The target is the Os04g0293300 protein from rice (Oryza sativa), possibly just one domain of it.

Target sequence: MSTSSRPEVGRWSLAGATALVTGGSKGIGRAIVEELASFGATVHTCARNEATLNRCLEEWRAKKLAVTVSVRRVGAR

Starting minibinder: PPPNGEPETPEEYIEDLREMVRDDPRLRRALDRAVRYLRSRGVDFRGLALVALPGGVMFLLALKDGSSAILLYNAKTDEVRYFEIPAPQ

The predicted pose of the binder on its target:
């Protein structure tokens, strides 16, 4: 079953796809980041805490996942 | 003090994602269409991701009850499709 078993991914690979995940530094968002990157997607995620993001990035690099991060400053409201 | 946490409400997830796509009109339209659908159905979620694909956009949602959902935006037809995915266990 090497052919796609899901319509949303052609050949079980997301190579060349870009994914954007908000809240990717913990919880479900982090799991989504790691899952998509493991399929070969380039993932960009943001969170509001720079120290937490830097820790996540170190872990993702150790797993050889293609993830980039940005610190998000969101105004109140 | 600046907020240190992740988004907590659907509105906060949407606002963060909107800023991430602000410079890409196709992703902005996909997000606008997804938001209209989610609001019309009253979907309550606690996680949101966007995957840009050739010809469209896939939104992944973590729902509040622990299940997941996918919203597919087809850029060629401008249509959305929504599927809830029961947890495997």
């Amino acid at each position: 079953m090497s052919t796609s078993s899901r319509p949303e991914v052609g050949r079980w690979s997301l190579a060349g796809a870009t994914a954007l995940v908000t809240g990717g530094s913990k919880g479900i968002g982090r799991a989504i980041v790691e899952e998509l990157a493991s399929f070969g997607a380039t993932v960009h995620t943001c969170a509001r805490n720079e120290a937490t993001l830097n820790r996540c990035l170190e872990e993702w690099r150790a797993k050889k996942l293609a993830v980039t991060v940005s610190v998000r400053r969101v105004g109140a409201r | 003090p600046p907020p240190n946490g992740e988004p907590e409400t659907p509105e906060e997830y949407i606002e963060d994602l909107r800023e991430m796509v602000r410079d890409d009109p196709r992703l902005r339209r996909a997000l606008d269409r997804a938001v209209r659908y989610l609001r019309s159905r009253g979907v309550d979620f606690r996680g949101l991701a966007l995957v840009a694909l050739p010809g469209g956009v896939m939104f992944l949602l973590a729902l509040k009850d622990g299940s997941s959902a996918i919203l597919l935006y087809n850029a060629k037809t401008d249509e959305v499709r929504y599927f809830e995915i029961p947890a495997p266990q």

Nothing here is measured in a lab: all structures are predicted, and each effect is judged by how a model rates the interface.

## Positions 13 and 46

What do Y13H and R46I do together? The binder's Tyr13, in helix 1, only grazes the target's Thr22, while its Arg46, in strand 1, rests against the target's Ile28.

The pair is computed to be favorable, and this mutant becomes the parent sequence. His13 hydrogen-bonds to Thr22, as does the backbone of the binder's Leu48, and Ile46 keeps the Ile28 contact. A new polar bond and a better hydrophobic match could both contribute.

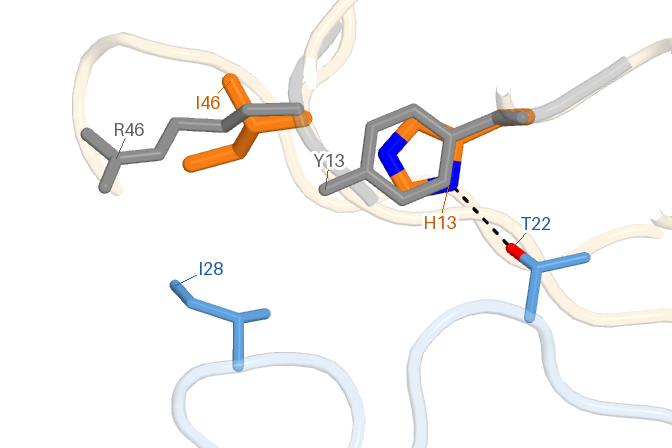
Y13H and R46I beside Thr22 and Ile28, with old side chains gray, new ones orange and target residues blue. Throughout, dashed lines are the polar contacts of just the one model drawn; the text counts only contacts that most of the models share.

## Positions 4, 15, 50 and 51

How about N4R, E15Y, L50T and V51A? The binder's Asn4 has no steady partner, and Glu15 brushes the target's Arg72. In strand 1, Leu50 meets the target's Leu20 through both backbone and side chain, and Val51 touches the target's Leu36.

By the model, this mutant is far less likely to bind, and it cannot be placed with confidence. Shrinking two hydrophobic strand residues is a plausible cause.

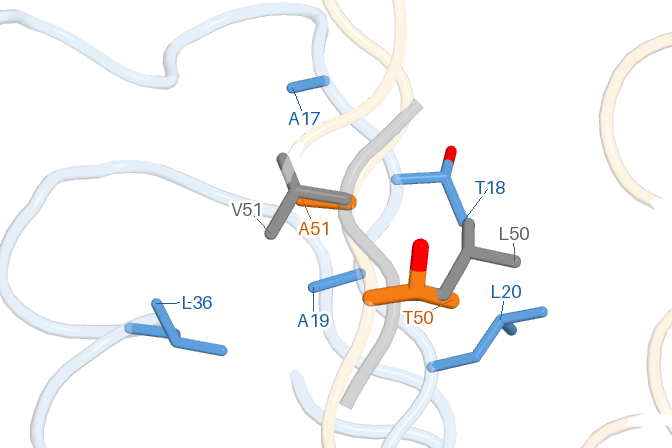
L50T and V51A near the target's Ala17, Thr18, Ala19, Leu20 and Leu36.

## Positions 17 and 49

What happens with L17A and A49V? The binder's Leu17 lies against the target's Leu20 and Thr22, and its Ala49 against the target's Val21.

The combination is computed to be unfavorable. Ala17 hardly reaches Thr22. Val49 adds the target's Ile32, but the binder's Ile46 and Val51 lose their hydrophobic partners, suggesting that extra bulk displaces the strand.

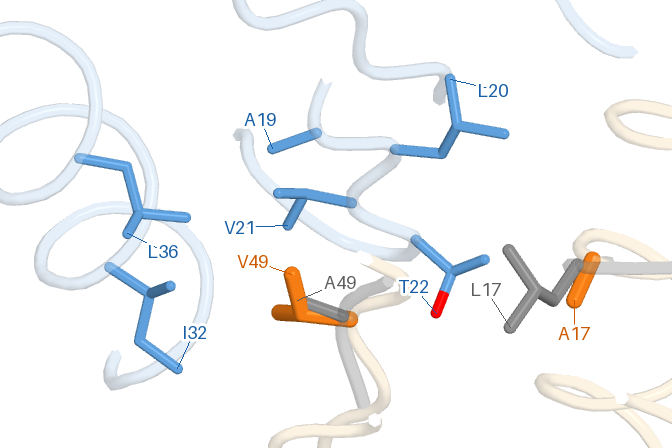
A49V and L17A with the target's Leu20, Val21, Thr22 and Ile32.

## Positions 4, 27, 48 and 50

Where do N4D, L27M, L48F and L50F lead? The binder's Asn4 is free, and its Leu27 skims the target's Leu20. Its Leu48 and Leu50 form backbone hydrogen bonds with the target's Thr22 and Leu20, respectively.

Predicted binding drops sharply. Both phenylalanines keep the backbone bonds, Asp4 grazes the target's Arg48 and Met27 touches nothing steadily. The binder's Pro7 leaves the target's Gly23, but the contacts explain little of so large a drop.

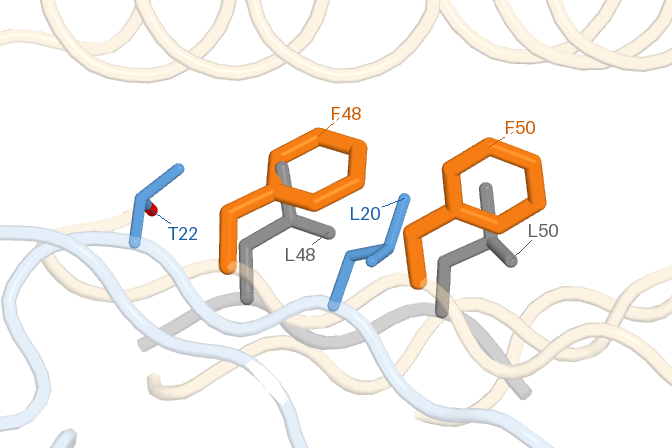
L50F and L48F beside the target's Leu20 and Thr22.

## Positions 2, 6, 16 and 48

What comes of P2N, E6D, D16L and L48I? In the binder's opening loop, Pro2 has no steady contact, while Glu6 touches the target's Ser25, Lys26 and Ala47. The binder's Asp16 meets the target's Thr22 and salt-bridges to its Arg72, and Leu48 bonds to Thr22 through the backbone.

The model finds this mutant more likely to bind, making it the parent sequence. Leu16 nestles among the target's Thr22, Cys46 and Val74, and Asp6 bonds to the backbone of the target's Arg48. Asn2 and the binder's Glu12 also reach Val74, while Ile48 gives up its backbone bonding. Covering the nonpolar surface around Val74 may outweigh the lost bonds, though no single mutation can be credited.

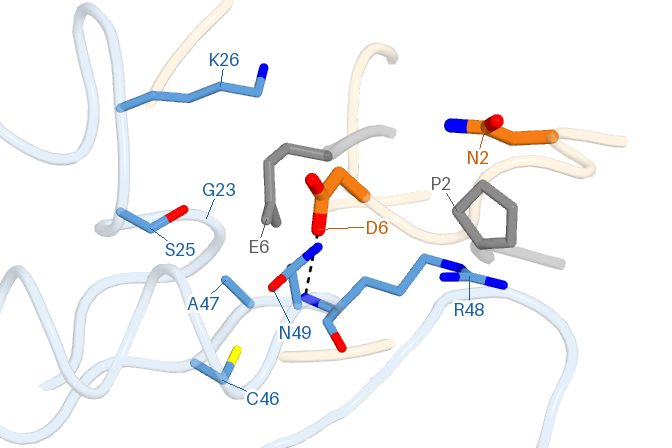
E6D and P2N, with the target's Ser25, Lys26, Ala47 and Arg48.

## Positions 16 and 49

How do L16Y and A49T fare? The binder's Leu16 covers the target's Thr22, Cys46 and Val74, and Ala49 now lightly touches the target's Leu20, Val21, Ile32 and Leu36.

They are computed to be strongly unfavorable. Tyr16 trades Thr22 and Val74 for the target's Arg72 and Arg48, Thr49 presses on Val21 and Ile32, and the binder's Pro7 and Glu12 lose contacts. The larger side chains probably shift the fit.

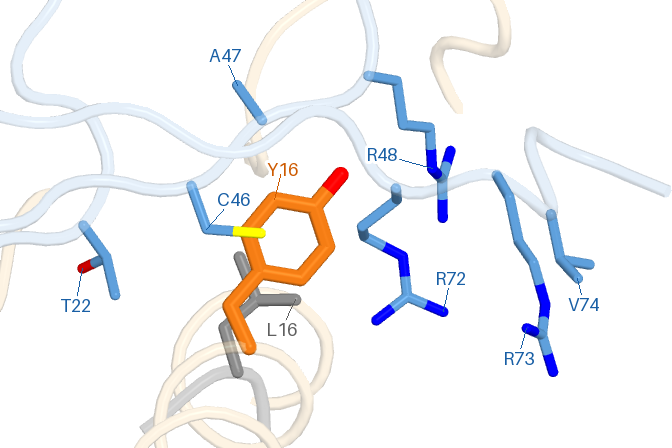
L16Y among the target's Thr22, Cys46, Arg48, Arg72 and Val74.

## Positions 20 and 79

What is the effect of M20I and E79A? The binder's Met20, in helix 1, contacts the target's Leu20, His44 and Arg72. Its Glu79, in strand 4, has no steady partner.

This mutant is more likely to bind, by the model, and takes over as the parent sequence. Ile20 keeps Leu20 and Arg72, and Ala79 stays off the interface. A less flexible hydrophobic side chain may help, but no new contact explains the gain.

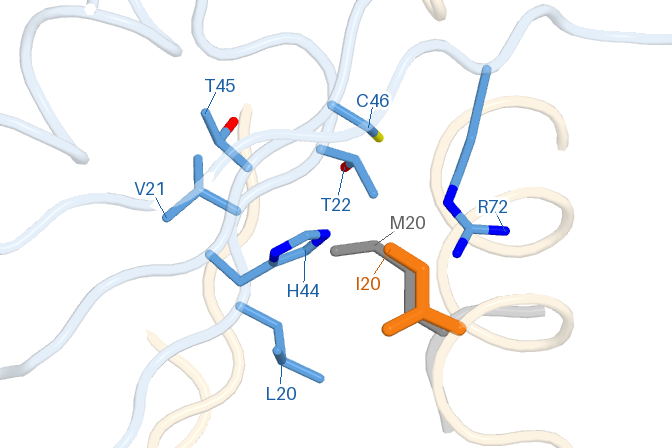
M20I near the target's Leu20, His44 and Arg72.

## Positions 6, 27, 48 and 74

What if D6E, L27H, I48L and N74D come together? The binder's Asp6 salt-bridges to the target's Lys26 and bonds to the backbone of its Arg48. The binder's Ile48 grazes the target around Val21, while Leu27 and Asn74 make no steady contact.

The set is computed to be highly unfavorable. Glu6 makes neither of aspartate's bonds, while contacts at the other mutated positions are unchanged. Glutamate may be too long for this loop's arrangement.

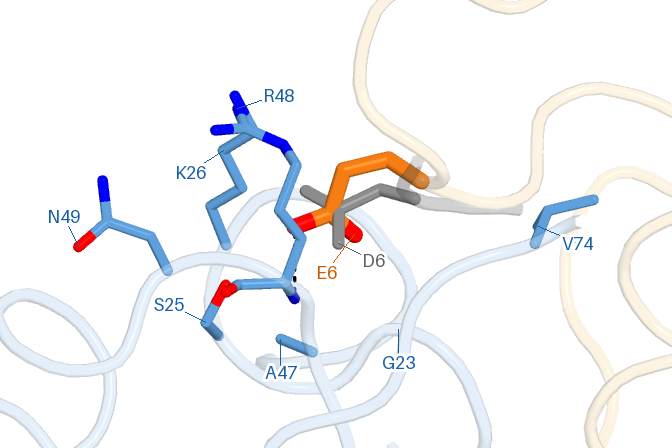
D6E with the target's Gly23, Ser25, Lys26, Ala47 and Arg48.

## Positions 7 and 50

What do P7D and L50Q bring? The binder's Pro7 sits against the target's Thr22, Gly23 and Val74, and its Leu50 against the target's Leu20.

Binding becomes much less likely in the model. Asp7 finds no partner, and Gln50 keeps only its backbone bond. The binder's Gly5 and Asp6 lose their bonds to the target's Val74 and Arg48, respectively. Losing proline probably loosens the loop, while glutamine suits Leu20 poorly.

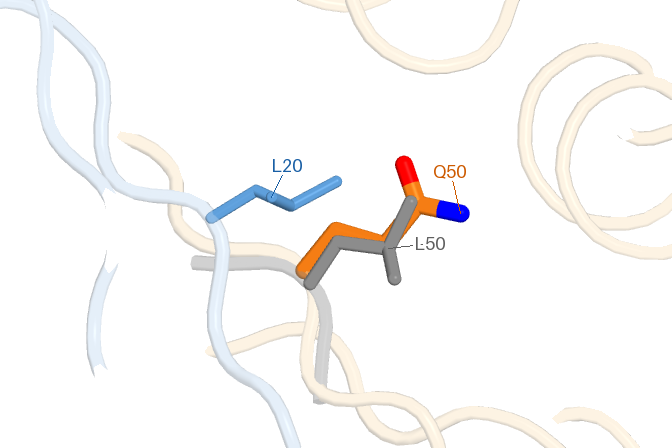
L50Q beside the target's Leu20.

## Positions 3, 4, 6 and 49

How does the model treat P3R, N4L, D6G and A49E? The binder's Pro3 has no steady contact, Asn4 and Asp6 bond to the target's Arg48, and Asp6 also pairs with the target's Lys26. The binder's Ala49 faces the target's Val21 and Ile32.

It rates binding far less likely and finds no reliable arrangement. Removing Asp6's bonds or placing a charge among hydrophobic residues could each be costly.

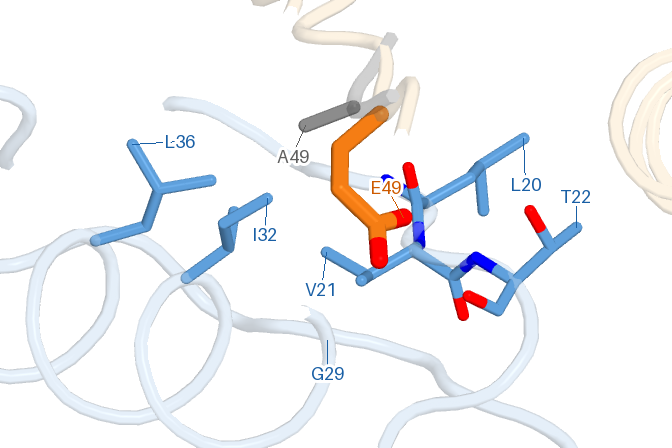
A49E laid onto the parent's pose, near the target's Val21, Ile32 and Leu36.

## Positions 15 and 49

What follows from E15D and A49G? The binder's Glu15 leans on the target's Val74 and bonds to the backbone of its Gly75. The binder's Ala49 lightly meets the target's hydrophobic patch around Val21.

The mutations are computed to be very unfavorable, leaving the complex uncertain. Aspartate may fall short of Gly75, and glycine may make the strand too flexible.

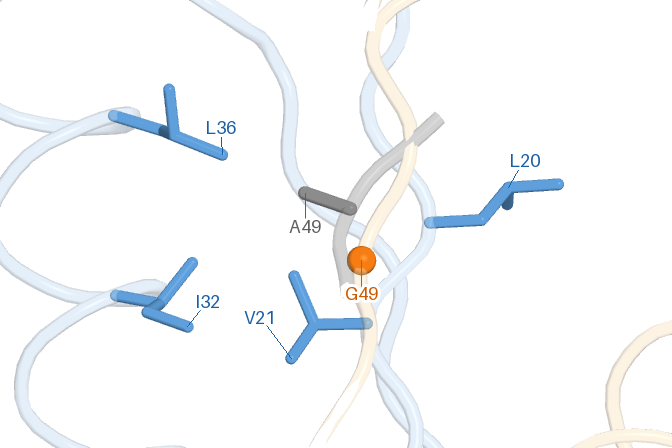
A49G with the target's Leu20, Val21, Ile32 and Leu36.

## Positions 6 and 15

And D6L with E15K? These acidic binder residues hold the target's Lys26 and Arg48, and its Val74 and Gly75, respectively.

By the model, this mutant is much less likely to bind, with no dependable placement. Leucine cannot make aspartate's polar bonds, and lysine may be repelled by the target's nearby arginines.

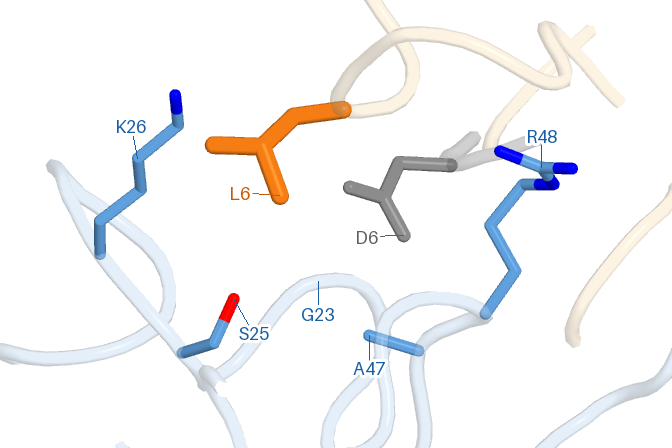
D6L near the target's Ser25, Lys26 and Arg48.

## Positions 15 and 52

What about E15I and A52W? The binder's Glu15 engages the target's Val74 and Gly75, and its Ala52 pairs backbones with the target's Thr18.

This pair is computed to be unfavorable. Trp52 keeps the backbone bond but adds nothing, and Ile15 only skims Val74. The missing Gly75 bond is a likely cost.

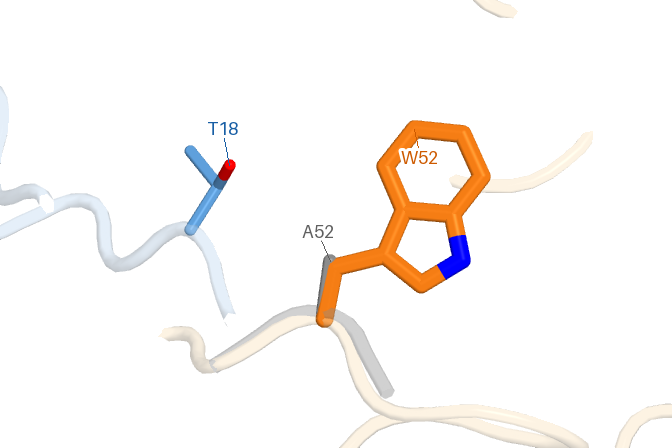
A52W beside the target's Thr18.

## Positions 20 and 49

How do I20F and A49M play out? The binder's Ile20 touches the target's Leu20 and Arg72, and its Ala49 lies near the target's Val21 and Ile32.

Predicted binding falls steeply, and the model cannot settle on a complex. Both replacements are hydrophobic but larger, so crowding is a reasonable guess.

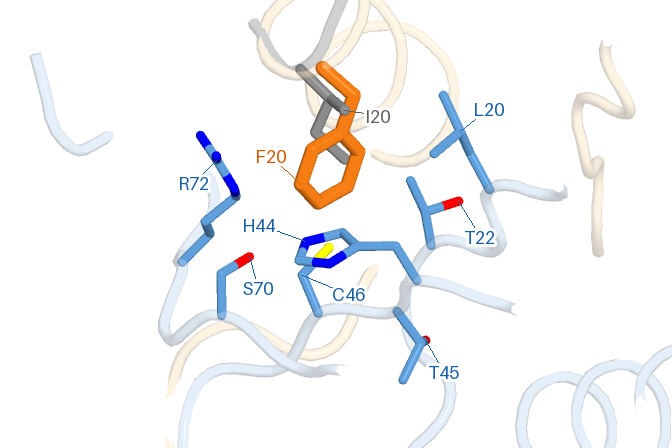
I20F laid onto the parent's pose, near the target's Leu20, His44, Cys46 and Arg72.

## Positions 12, 15, 16 and 89

What results from E12M, E15F, L16S and Q89K? The binder's Glu12, Glu15 and Leu16 all touch the target's Val74, and its Gln89 brushes the target's Glu35.

The mutant is far less likely to bind, by the model. Met12 keeps Val74, but Phe15 and Ser16 leave it, and Lys89 finds no partner. The binder's Gly5 and Asp6 lose hydrogen bonds too, suggesting that helix and loop support each other.

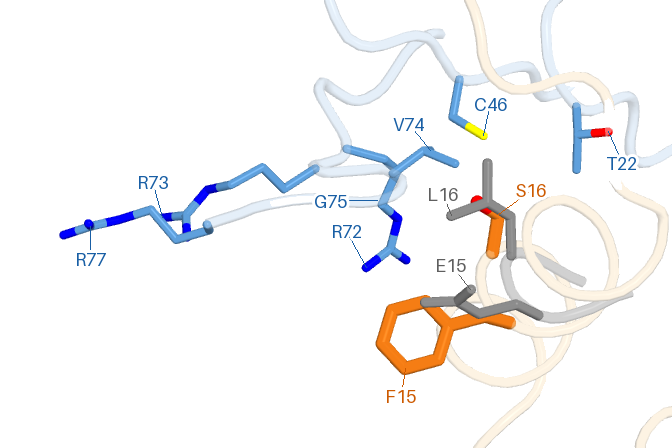
L16S and E15F with the target's Thr22, Cys46, Arg73, Val74 and Gly75.

## Positions 12 and 48

What does E12M do alongside I48V? The binder's Glu12 rests on the target's Val74, and its Ile48 grazes the target's Leu20, Val21, Thr22 and Ile32.

Together they are computed to be strongly unfavorable. Both replacements keep these contacts, although the binder's Gly5 loses its backbone bond to Val74. Lost negative charge might matter, but the cause is unclear.

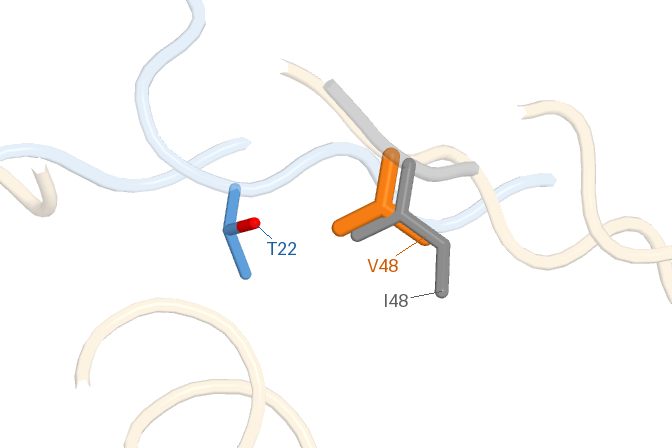
I48V beside the target's Thr22.

## Positions 15 and 58

What changes with E15G and M58A? The binder's Glu15 holds the target's Val74 and Gly75, while Met58, in strand 2, just reaches the target's Leu14.

The model considers this mutant less likely to bind. Neither replacement touches the target steadily, and glycine may also weaken the helix.

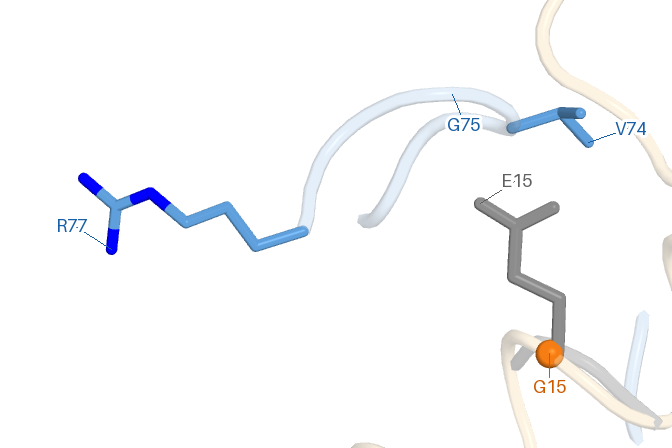
E15G near the target's Val74, Gly75 and Arg77.

## What this target wants

The best design carries P2N, E6D, Y13H, D16L, M20I, R46I, L48I and E79A. It has a confidently modelled interface and is predicted to be far more likely to bind than the starting design.

Best design: PNPNGDPETPEEHIELLREIVRDDPRLRRALDRAVRYLRSRGVDFIGIALVALPGGVMFLLALKDGSSAILLYNAKTDAVRYFEIPAPQ

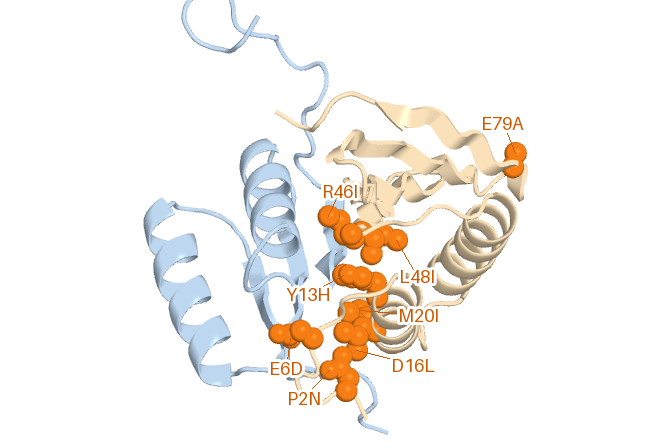
The whole complex, target pale blue and binder pale orange, with side chains that differ from the start as orange spheres.

Mutations always came in groups, so preferences at individual positions are inferences. The predictions favor a binder strand whose Leu50 and Ala52 pair backbones with the target's Leu20 and Thr18. Hydrophobic side chains complete this face: the binder's Ile46 against the target's Ile28, Leu50 against Leu20, and Val51 and Leu60 against Leu36. Every mutant replacing the binder's Ala49 or Leu50 is computed to be unfavorable.

On helix 1, the model favors His13 bonding to the target's Thr22, with aliphatic Leu16, Leu17 and Ile20 covering the target from Leu20 and Thr22 across to Cys46 and Val74. In the opening loop, it favors Pro7 and a short, acidic Asp6 reaching the target's Lys26 and Arg48. The binder's Glu12 and Glu15 are best kept beside the target's Val74, and Glu19 paired with its Arg72. The predictions argue against losing these acids, or putting aromatic bulk at binder positions 16, 20, 48 and 50.